Side-chain swaps in a nanobody against the QdtA cupin domain protein

The target is a sugar 3,4-ketoisomerase QdtA cupin domain-containing protein, or one domain of it: MKILQGGFFEDHRGIVSFNNLLDLNLVKRMYVIENIDKEICRAWQGHQIEKRWFVAVNGLFEIKVVKIDDFKTPSDKLESESFVLKGKSMDSLYIEEGHATSIQALEPNSKLVVFSDYNLGEIKDDYKFDSQKWKH

The starting binder is a nanobody (VHH): EVQLVESGGGLVQAGGSLRLFCAASGFTFSKYLIAWLRQAPGKRREWVALITSNGQIFYADSVKDRFTISRDNAKNTVSLQMNSLKPEDTAIYFCARFGGNTKPLWGQGTQVTVSS

Here is the predicted structure of the unmutated complex.
């Protein structure tokens, strides 16, 4: 996992927020996760092959990441690493293949853009694990 | 039963200081992201400061260099030192726990009022 630092520029007209380190040549699809008042944590989504880039475009998110030892029978004792993404900074969390993620909004109206290096339906690479499997 | 309880709110003159406390019971809060948020009358709830499970600290731009979050693992508390208070800091301040892969746990809030 790696933080690709974003930035912003502000003048009398407003703000331009950007990320110049995320290589869009690698990206084949994107989607947006937007909070619903009733559902604020999404855990655990794993990908054995897909790479992902997370960018908060509004609000605040905690992203927890676990490196998976065995996608068929992962250990219950794996440890997570916590990252915070802020909308204004436009930092990107880059996640290599072989990881699972937990996504939690820390404030209302938070929006997270997710990029992937595979087209929808191109591969079968969606692994779901119980939300309480790695609760730390 | 898991709980968060805020304390330390009150009335203070502009330029003054207050220290808020958040006490946790029923869990080891050092394993979680703990945040302070605030809600002013007629405004949306906004984050103020947070400390992650691995000890990283973040502040909203509006309070940077005036507010300090800290964690005391021995007392199972998180505190928010608020210096150089402004009338714009007037709000109900909430302590919250994130990172349990469930809905966040909220305290009931403590009122901070900064008079001019």
């Amino acid at each position: 996992m790696k933080i690709l630092q974003g930035g912003f520029f502000e003048d009398h007209r407003g703000i331009v927020s950007f990320n110049n380190l995320l290589d869009l040549n690698l990206v084949k699809r994107m989607y947006v996760i937007e909070n619903i008042d009733k559902e604020i944590c999404r855990a655990w989504q794993g990908h054995q092959i897909e790479k992902r880039w997370f960018v908060a475009v509004n609000g605040l998110f905690e992203i927890k990441v676990v490196k998976i030892d065995d996608f068929k029978t992962p250990s219950d004792k794996l440890e997570s690493e916590s990252f915070v993404l802020k909308g204004k900074s436009m930092d990107s969390l880059y996640i290599e293949e072989g990881h699972a993620t937990s996504i939690q909004a820390l404030e209302p109206n938070s929006k997270l853009v997710v990029f992937s290096d595979y087209n929808l339906g191109e591969i079968k690479d969606d692994y779901k694990f119980d939300s309480q499997k790695w609760k730390h | 039963e898991v709980q968060l309880v805020e304390s330390g709110g009150g009335l203070v003159q502009a330029g003054g200081s207050l220290r808020l406390f958040c006490a946790a019971s029923g869990f080891t809060f050092s394993k979680y992201l703990i945040a302070w948020l605030r809600q002013a009358p007629g405004k949306r709830r906004e984050w103020v400061a947070l400390i992650t499970s691995n000890g990283q600290i973040f502040y909203a731009d509006s309070v940077k260099d005036r507010f300090t979050i800290s964690r005391d693992n021995a007392k199972n508390t998180v505190s928010l030192q608020m210096n150089s208070l402004k009338p714009e800091d007037t709000a109900i301040y909430f302590c919250a726990r994130f990172g349990g892969n469930t809905k966040p746990l909220w305290g009931q809030g403590t009122q901070v009022t900064v008079s001019s």

Numbering runs sequentially along each chain, not by an antibody scheme. All structures and outcomes here reflect a computational assessment of the interface rather than an experiment.

The site spans strands and loops of the target. The binder's CDR3 lies against target Lys64, Gln104 and Leu106, with its Asn101 among target Cys41, Ala43, Trp44 and Ser131. CDR1 meets target Glu62, Leu106 and His136, CDR2 rests on target Val84, and the framework reaches target Leu60, Lys88 and Glu107. Every swap is made in the binder and judged against the working design, the best sequence so far.

Variant 1. Phe98→Arg with Asn101→Gly ranks far lower. In CDR3, Phe98 lies against target Gln104 and Leu106, while Asn101 hydrogen-bonds to target Lys64, Ser102 and the backbone of Ser131 and Trp134. The variant has no reliable pose. Trading a ring for a charge and deleting the amide could each be costly, but their effects cannot be separated.

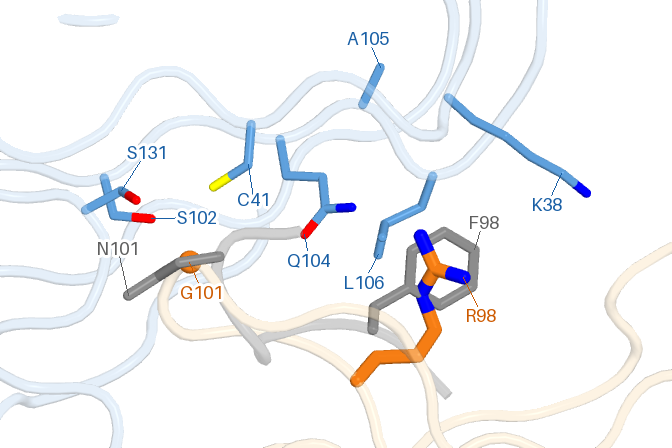
Phe98→Arg and Asn101→Gly near target Cys41, Gln104 and Leu106, with old side chains in gray, new ones in orange and target residues in blue. Each close-up shows one of several predicted models, with close polar atoms joined by dashes; the text goes by what most predictions agree on, which may be fewer bonds.

Variant 2. Pro104→Tyr sharply reduces predicted binding. This CDR3 proline only grazes target Gln104, yet with tyrosine the binder cannot be placed with confidence. Proline restricts the backbone, so its value may lie in shaping the loop.

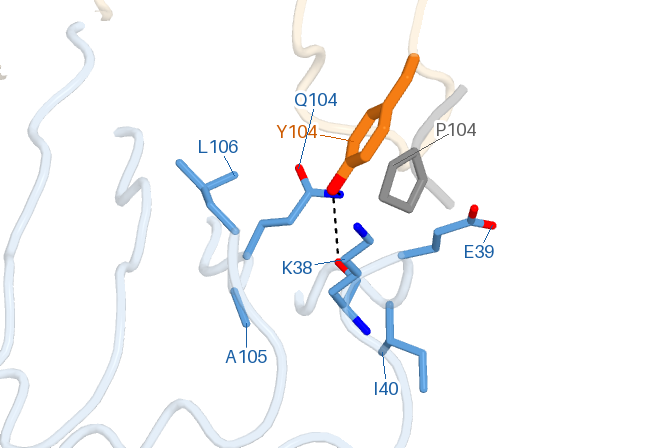
Pro104→Tyr beside target Lys38, Glu39 and Gln104.

Variant 3. Thr102→Val is far inferior by the score. Thr102, in CDR3, hydrogen-bonds to target Gln104 through its backbone. Valine could do the same and is about the same size, but gives no dependable pose. The contact does not explain this; perhaps the threonine hydroxyl supports the loop.

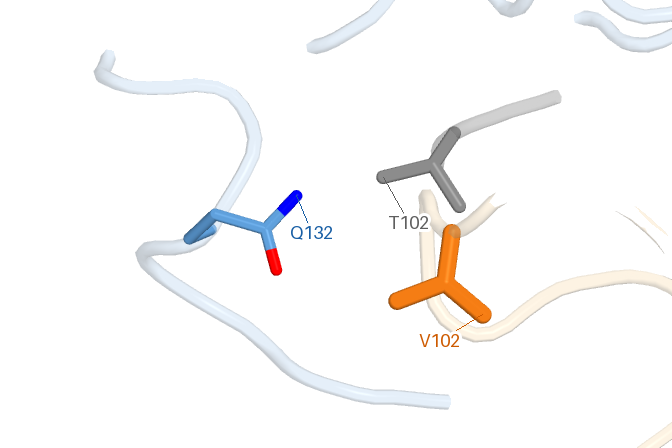
Thr102→Val with target Gln132.

Variant 4. With Leu33→Ala, the design ranks much lower. The CDR1 leucine nestles against target Glu62 and Leu106, whereas the alanine version has no clear placement. A methyl group is probably too short to supply that packing.

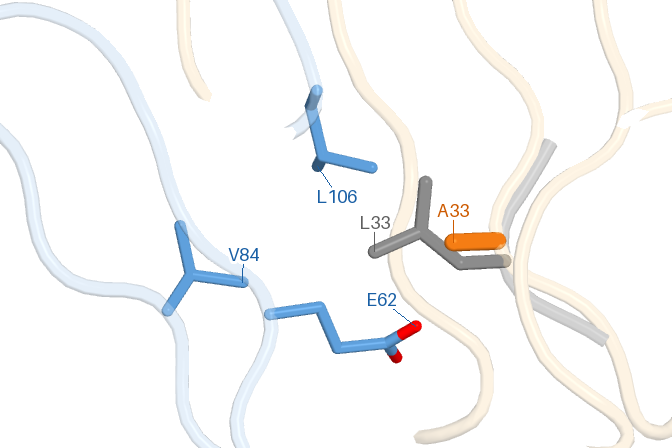
Leu33→Ala facing target Glu62, Val84 and Leu106.

Variant 5. Thr102→Ile greatly reduces predicted binding. The pose is too uncertain to tell whether the backbone bond to target Gln104 survives. Isoleucine and valine both keep threonine's branching but lack its hydroxyl, which suggests that polarity matters here.

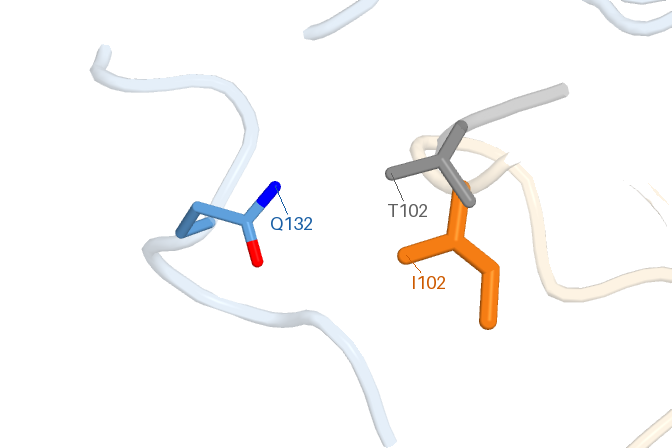
Thr102→Ile near target Gln132.

Variant 6. Phe58→Trp ranks far below the working design. The CDR2 phenylalanine rests on Val84 in a target strand, and no convincing complex emerges with tryptophan. The larger ring system may not fit against this surface.

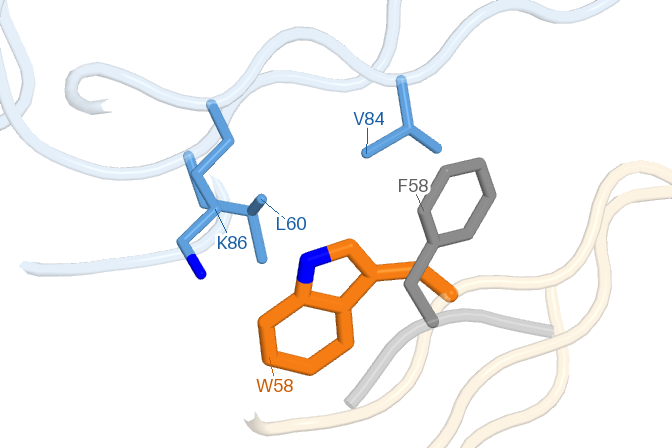
Phe58→Trp alongside target Leu60, Val84 and Lys86.

Variant 7. Leu50→Val with Phe58→Ile is superior by the score. In CDR2, Val50 skims target Leu60, Val84 and Leu106 just as leucine does, and Ile58 keeps the contact with target Val84. Binder Asp61 gains a salt bridge to target Lys86 and binder Trp106 meets target Lys38, although binder Gly99 loses its backbone bond to target Gln104. Smaller hydrophobic side chains may let the framework settle closer, but neither swap can be credited alone. Both are carried forward.

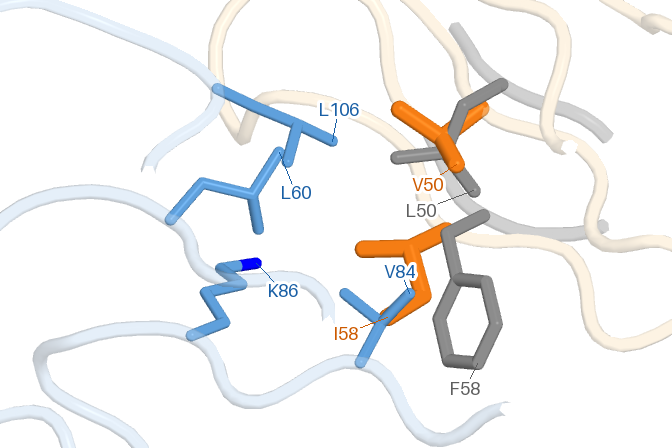
Leu50→Val and Phe58→Ile with target Leu60, Val84, Lys86 and Leu106.

Variant 8. After Leu33→Glu, predicted binding is much reduced. Leucine's packing against target Glu62 and Leu106 gives way to an unresolved pose. A carboxylate would probably be repelled by the former and make a poor partner for the nonpolar latter.

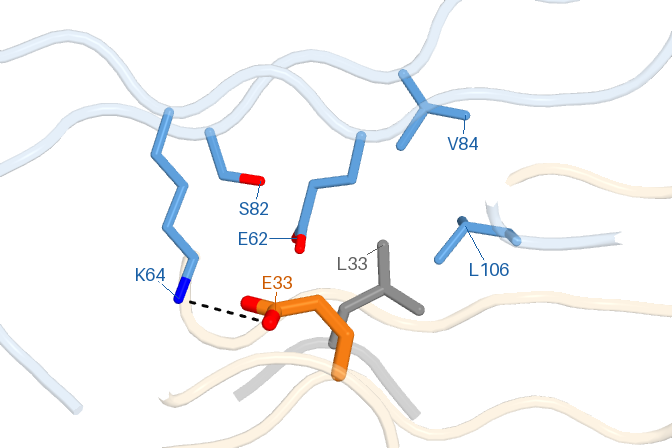
Leu33→Glu near target Glu62, Lys64 and Leu106.

Variant 9. Tyr32→Asn ranks lower. The CDR1 tyrosine lies against target His136, while asparagine hydrogen-bonds to that residue's backbone. Binder Gln56 also picks up target Val84, and binder Gly99 recovers its bond to target Gln104. These gains apparently do not repay the loss of the ring: added hydrogen bonds need not mean a better design.

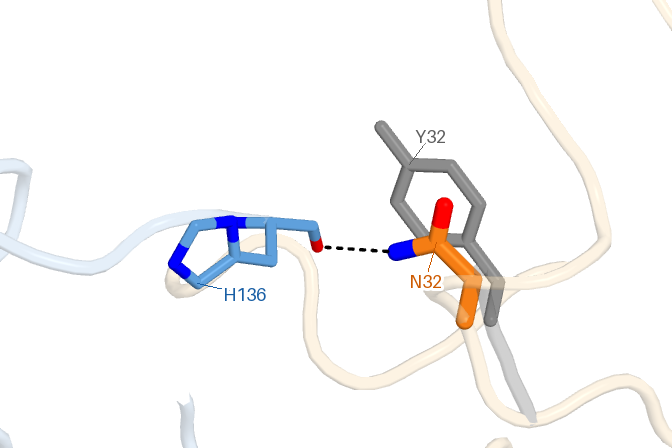
Tyr32→Asn next to target His136.

Variant 10. Pairing Asn54→Gly with Pro104→Leu is markedly inferior by the score. In the working design, Asn54 brushes target Glu81 and Ser82, and Pro104 now sits against target Glu39. The variant yields no trustworthy pose. Both swaps free the backbone and might loosen their loops; variant 2 makes the proline a suspect without clearing the other swap.

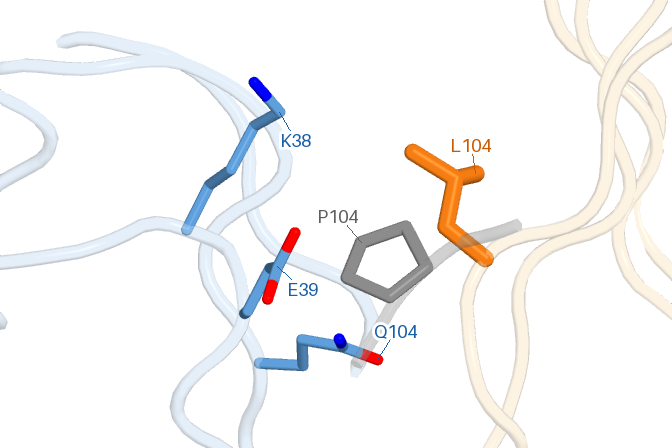
Pro104→Leu with target Lys38, Glu39 and Gln104.

Variant 11. Gly100→Leu drops far down the ranking. This CDR3 glycine makes only glancing contact with target Gln132 and Lys135, and leucine leaves the binder's position uncertain. The loop may need a turn that glycine adopts easily, or may lack room for the side chain.

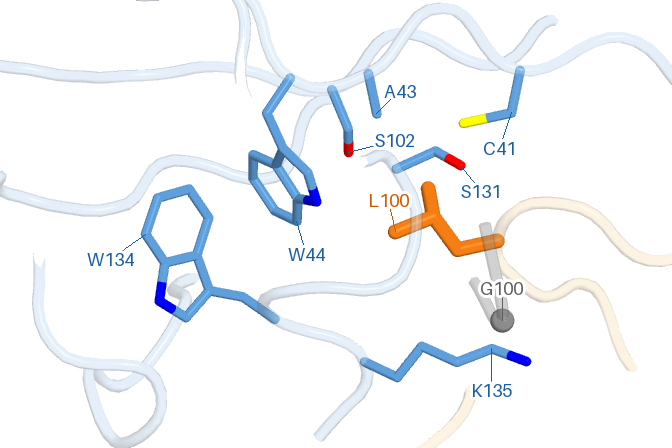
Gly100→Leu amid target Trp44, Ser131, Trp134 and Lys135.

Variant 12. Thr52→Asn improves predicted binding. The CDR2 threonine simply leans on target Val84. Asparagine keeps that contact, reaches target Ser82 and hydrogen-bonds to its side chain and backbone, so the longer amide seems well matched to this polar spot on the strand. Elsewhere, binder Gln56 meets target Val84, and target Gln104 gains packing from binder Phe98 and a backbone bond from binder Gly99, while binder Trp106 leaves target Lys38. The swap joins the working design.

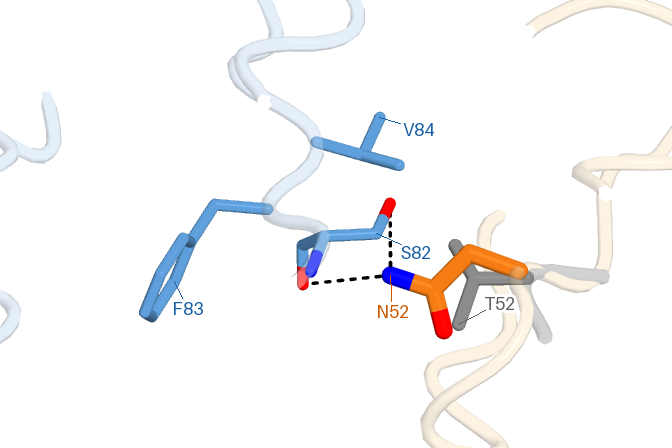
Thr52→Asn beside target Ser82, Phe83 and Val84.

Variant 13. Phe98→Gln is inferior by the score. The ring covers target Gln104 and Leu106, whereas glutamine hardly reaches target Lys38, Glu62 and Leu106. Neighbouring Gly99 loses its backbone bonds to target Glu62, Lys64 and Gln104. New contacts from binder Asn54, Ile58 and Gly100 to target Ser82, Lys86 and Glu62, respectively, do not compensate. The ring probably helps position the CDR3 backbone.

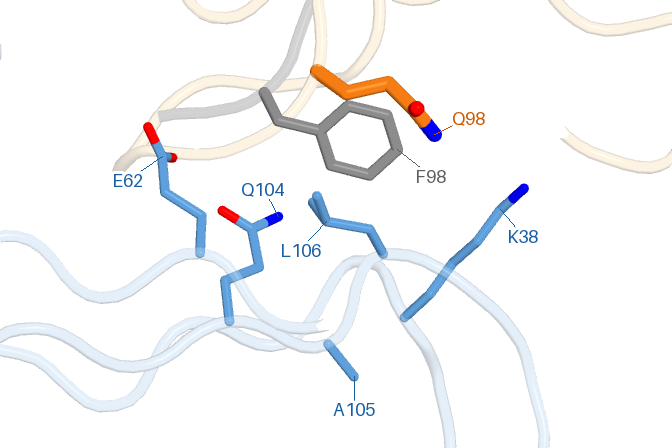
Phe98→Gln among target Lys38, Glu62, Gln104 and Leu106.

Variant 14. Together, Leu33→Val and Asn54→Leu strongly reduce predicted binding. Leu33 fits against target Glu62 and Leu106, and Asn54 by now hydrogen-bonds to the backbone of target Ser82. Valine has less reach and a leucine side chain cannot form that bond, but the variant has no credible pose, and either swap could be responsible.

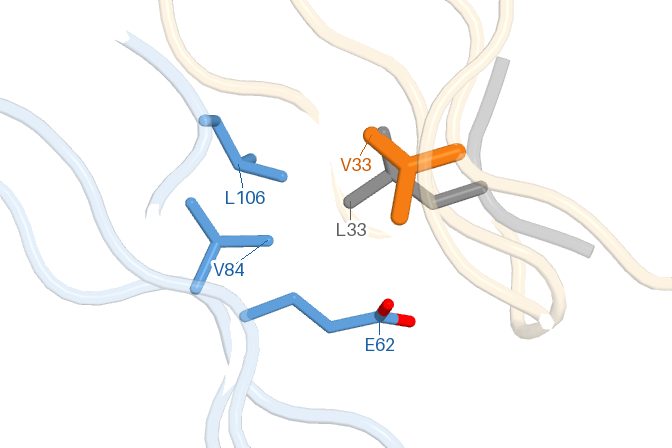
Leu33→Val opposite target Glu62, Val84 and Leu106.

Variant 15. Phe98→Tyr with Asn101→Asp ranks lower. Tyr98 retains target Leu106 but loses Gln104. Asp101 hydrogen-bonds to target Gln132, giving up asparagine's packing against target Cys41, Ala43, Trp44 and Ser131 and its bonds to Lys64, Ser102, Ser131 and Trp134. Backbone bonds from binder Gly99 to target Glu62 and binder Gly100 to target Gln132 also go. This niche may need a neutral amide that can donate hydrogen bonds, though neither swap is tested alone.

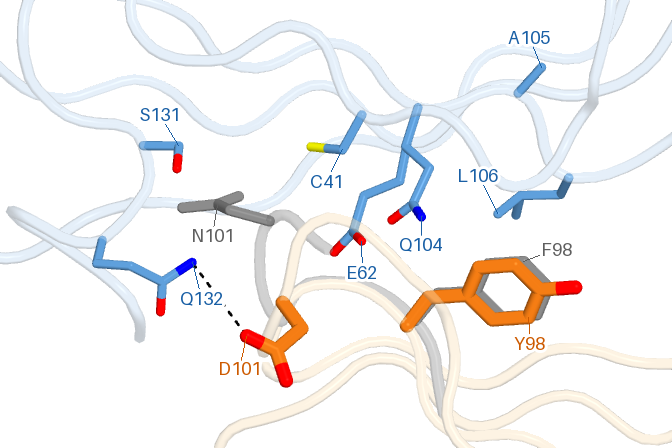
Phe98→Tyr and Asn101→Asp with target Cys41, Gln104, Leu106 and Gln132.

Variant 16. Asn54→Thr leaves predicted binding essentially unchanged. The hydrogen bond to the backbone of target Ser82 is replaced by faint contact with target Glu81 and Ser82, which suggests that this bond contributes little. The working design keeps asparagine.

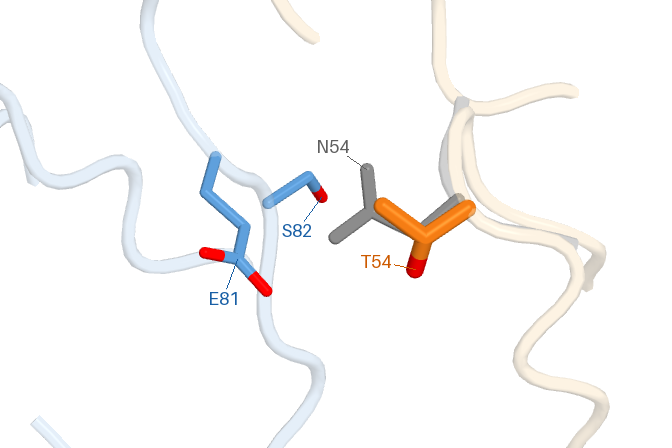
Asn54→Thr near target Glu81 and Ser82.

Variant 17. Phe29→Val ranks higher. Neither side chain makes lasting contact with the target, so the contacts do not explain the gain. An indirect effect on the shape of CDR1 is possible. The swap is kept.

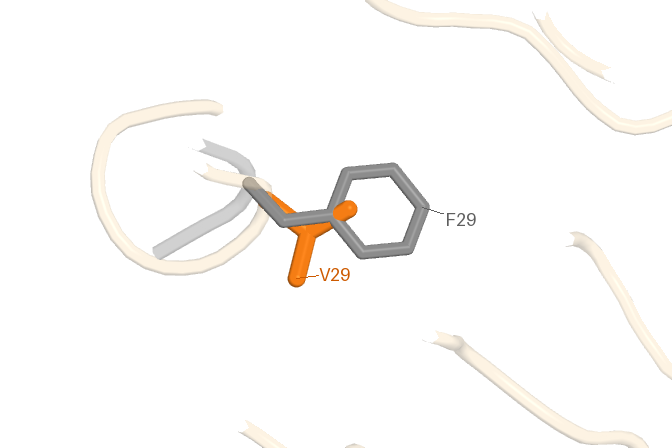
Phe29→Val, with no target residue close enough to be drawn.

Variant 18. Gly99→Tyr is far inferior by the score. Glycine's backbone bonds to target Glu62, Lys64 and Gln104, while tyrosine instead lies against target Lys135 and His136. Binder Lys31 loses target His136, binder Phe98 loses target Gln104, and binder Gly100 switches its bond from target Gln132 to Gln104. Binder Ile58 gains packing with target Lys86 and binder Asn101 a bond to target Ser131, but the bulky ring appears to push CDR3 out of its favored position.

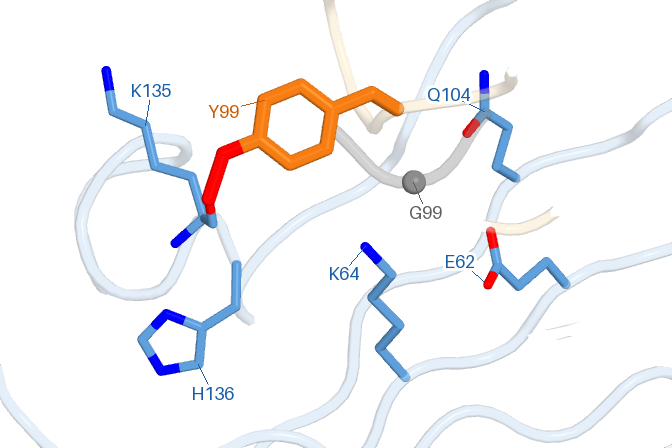
Gly99→Tyr with target Glu62, Lys64, Gln104, Lys135 and His136.

The best design overall is variant 17, which carries Phe29→Val, Leu50→Val, Thr52→Asn and Phe58→Ile. It ranks far higher than the start, and its interface is predicted with confidence.

Its sequence is: EVQLVESGGGLVQAGGSLRLFCAASGFTVSKYLIAWLRQAPGKRREWVAVINSNGQIIYADSVKDRFTISRDNAKNTVSLQMNSLKPEDTAIYFCARFGGNTKPLWGQGTQVTVSS

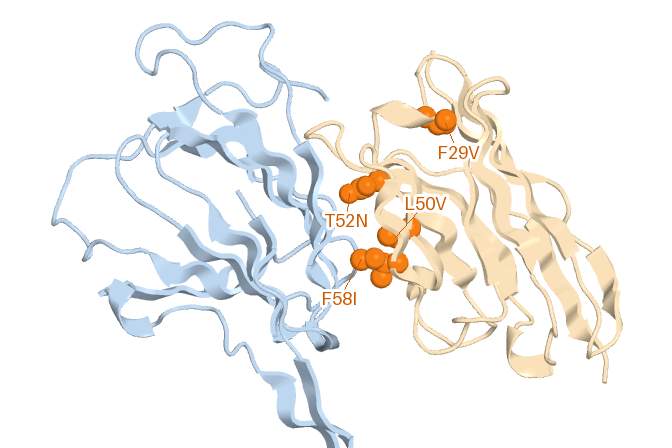
The whole final complex, with the target in pale blue, the binder in pale orange and the side chains that differ from the start as orange spheres.

Against this target, the predictions favor keeping CDR3 intact. Binder Phe98 supplies a nonpolar ring over target Gln104 and Leu106. Glycines at binder positions 99 and 100 offer backbone bonds to target Glu62, Lys64, Gln104 and Gln132, and binder Asn101 fits a neutral amide beside target Trp44, Ser102 and Ser131. Binder Thr102 and Pro104 are preferred to the replacements tried, possibly because they shape the loop.

In CDR1, the predictions favor a full-length leucine at 33 against target Glu62 and Leu106, tyrosine over asparagine at 32, and valine at 29, away from the interface. In CDR2, they favor an amide at 52 for target Ser82, along with the compact hydrophobic pair Val50 and Ile58 near target Val84; position 54 accepts asparagine or threonine. In the framework, binder Trp47 lies against target Leu60, Lys86 and Glu107, and binder Asp61 pairs with target Lys86 and Lys88, though neither is varied.

The swaps to avoid, by these predictions, are those that add bulk at binder positions 58, 99 or 100, shorten or charge Leu33, remove the ring of Phe98, make Thr102 nonpolar or give up Pro104. Replacing Asn101 also looks risky, although it is only ever changed together with Phe98.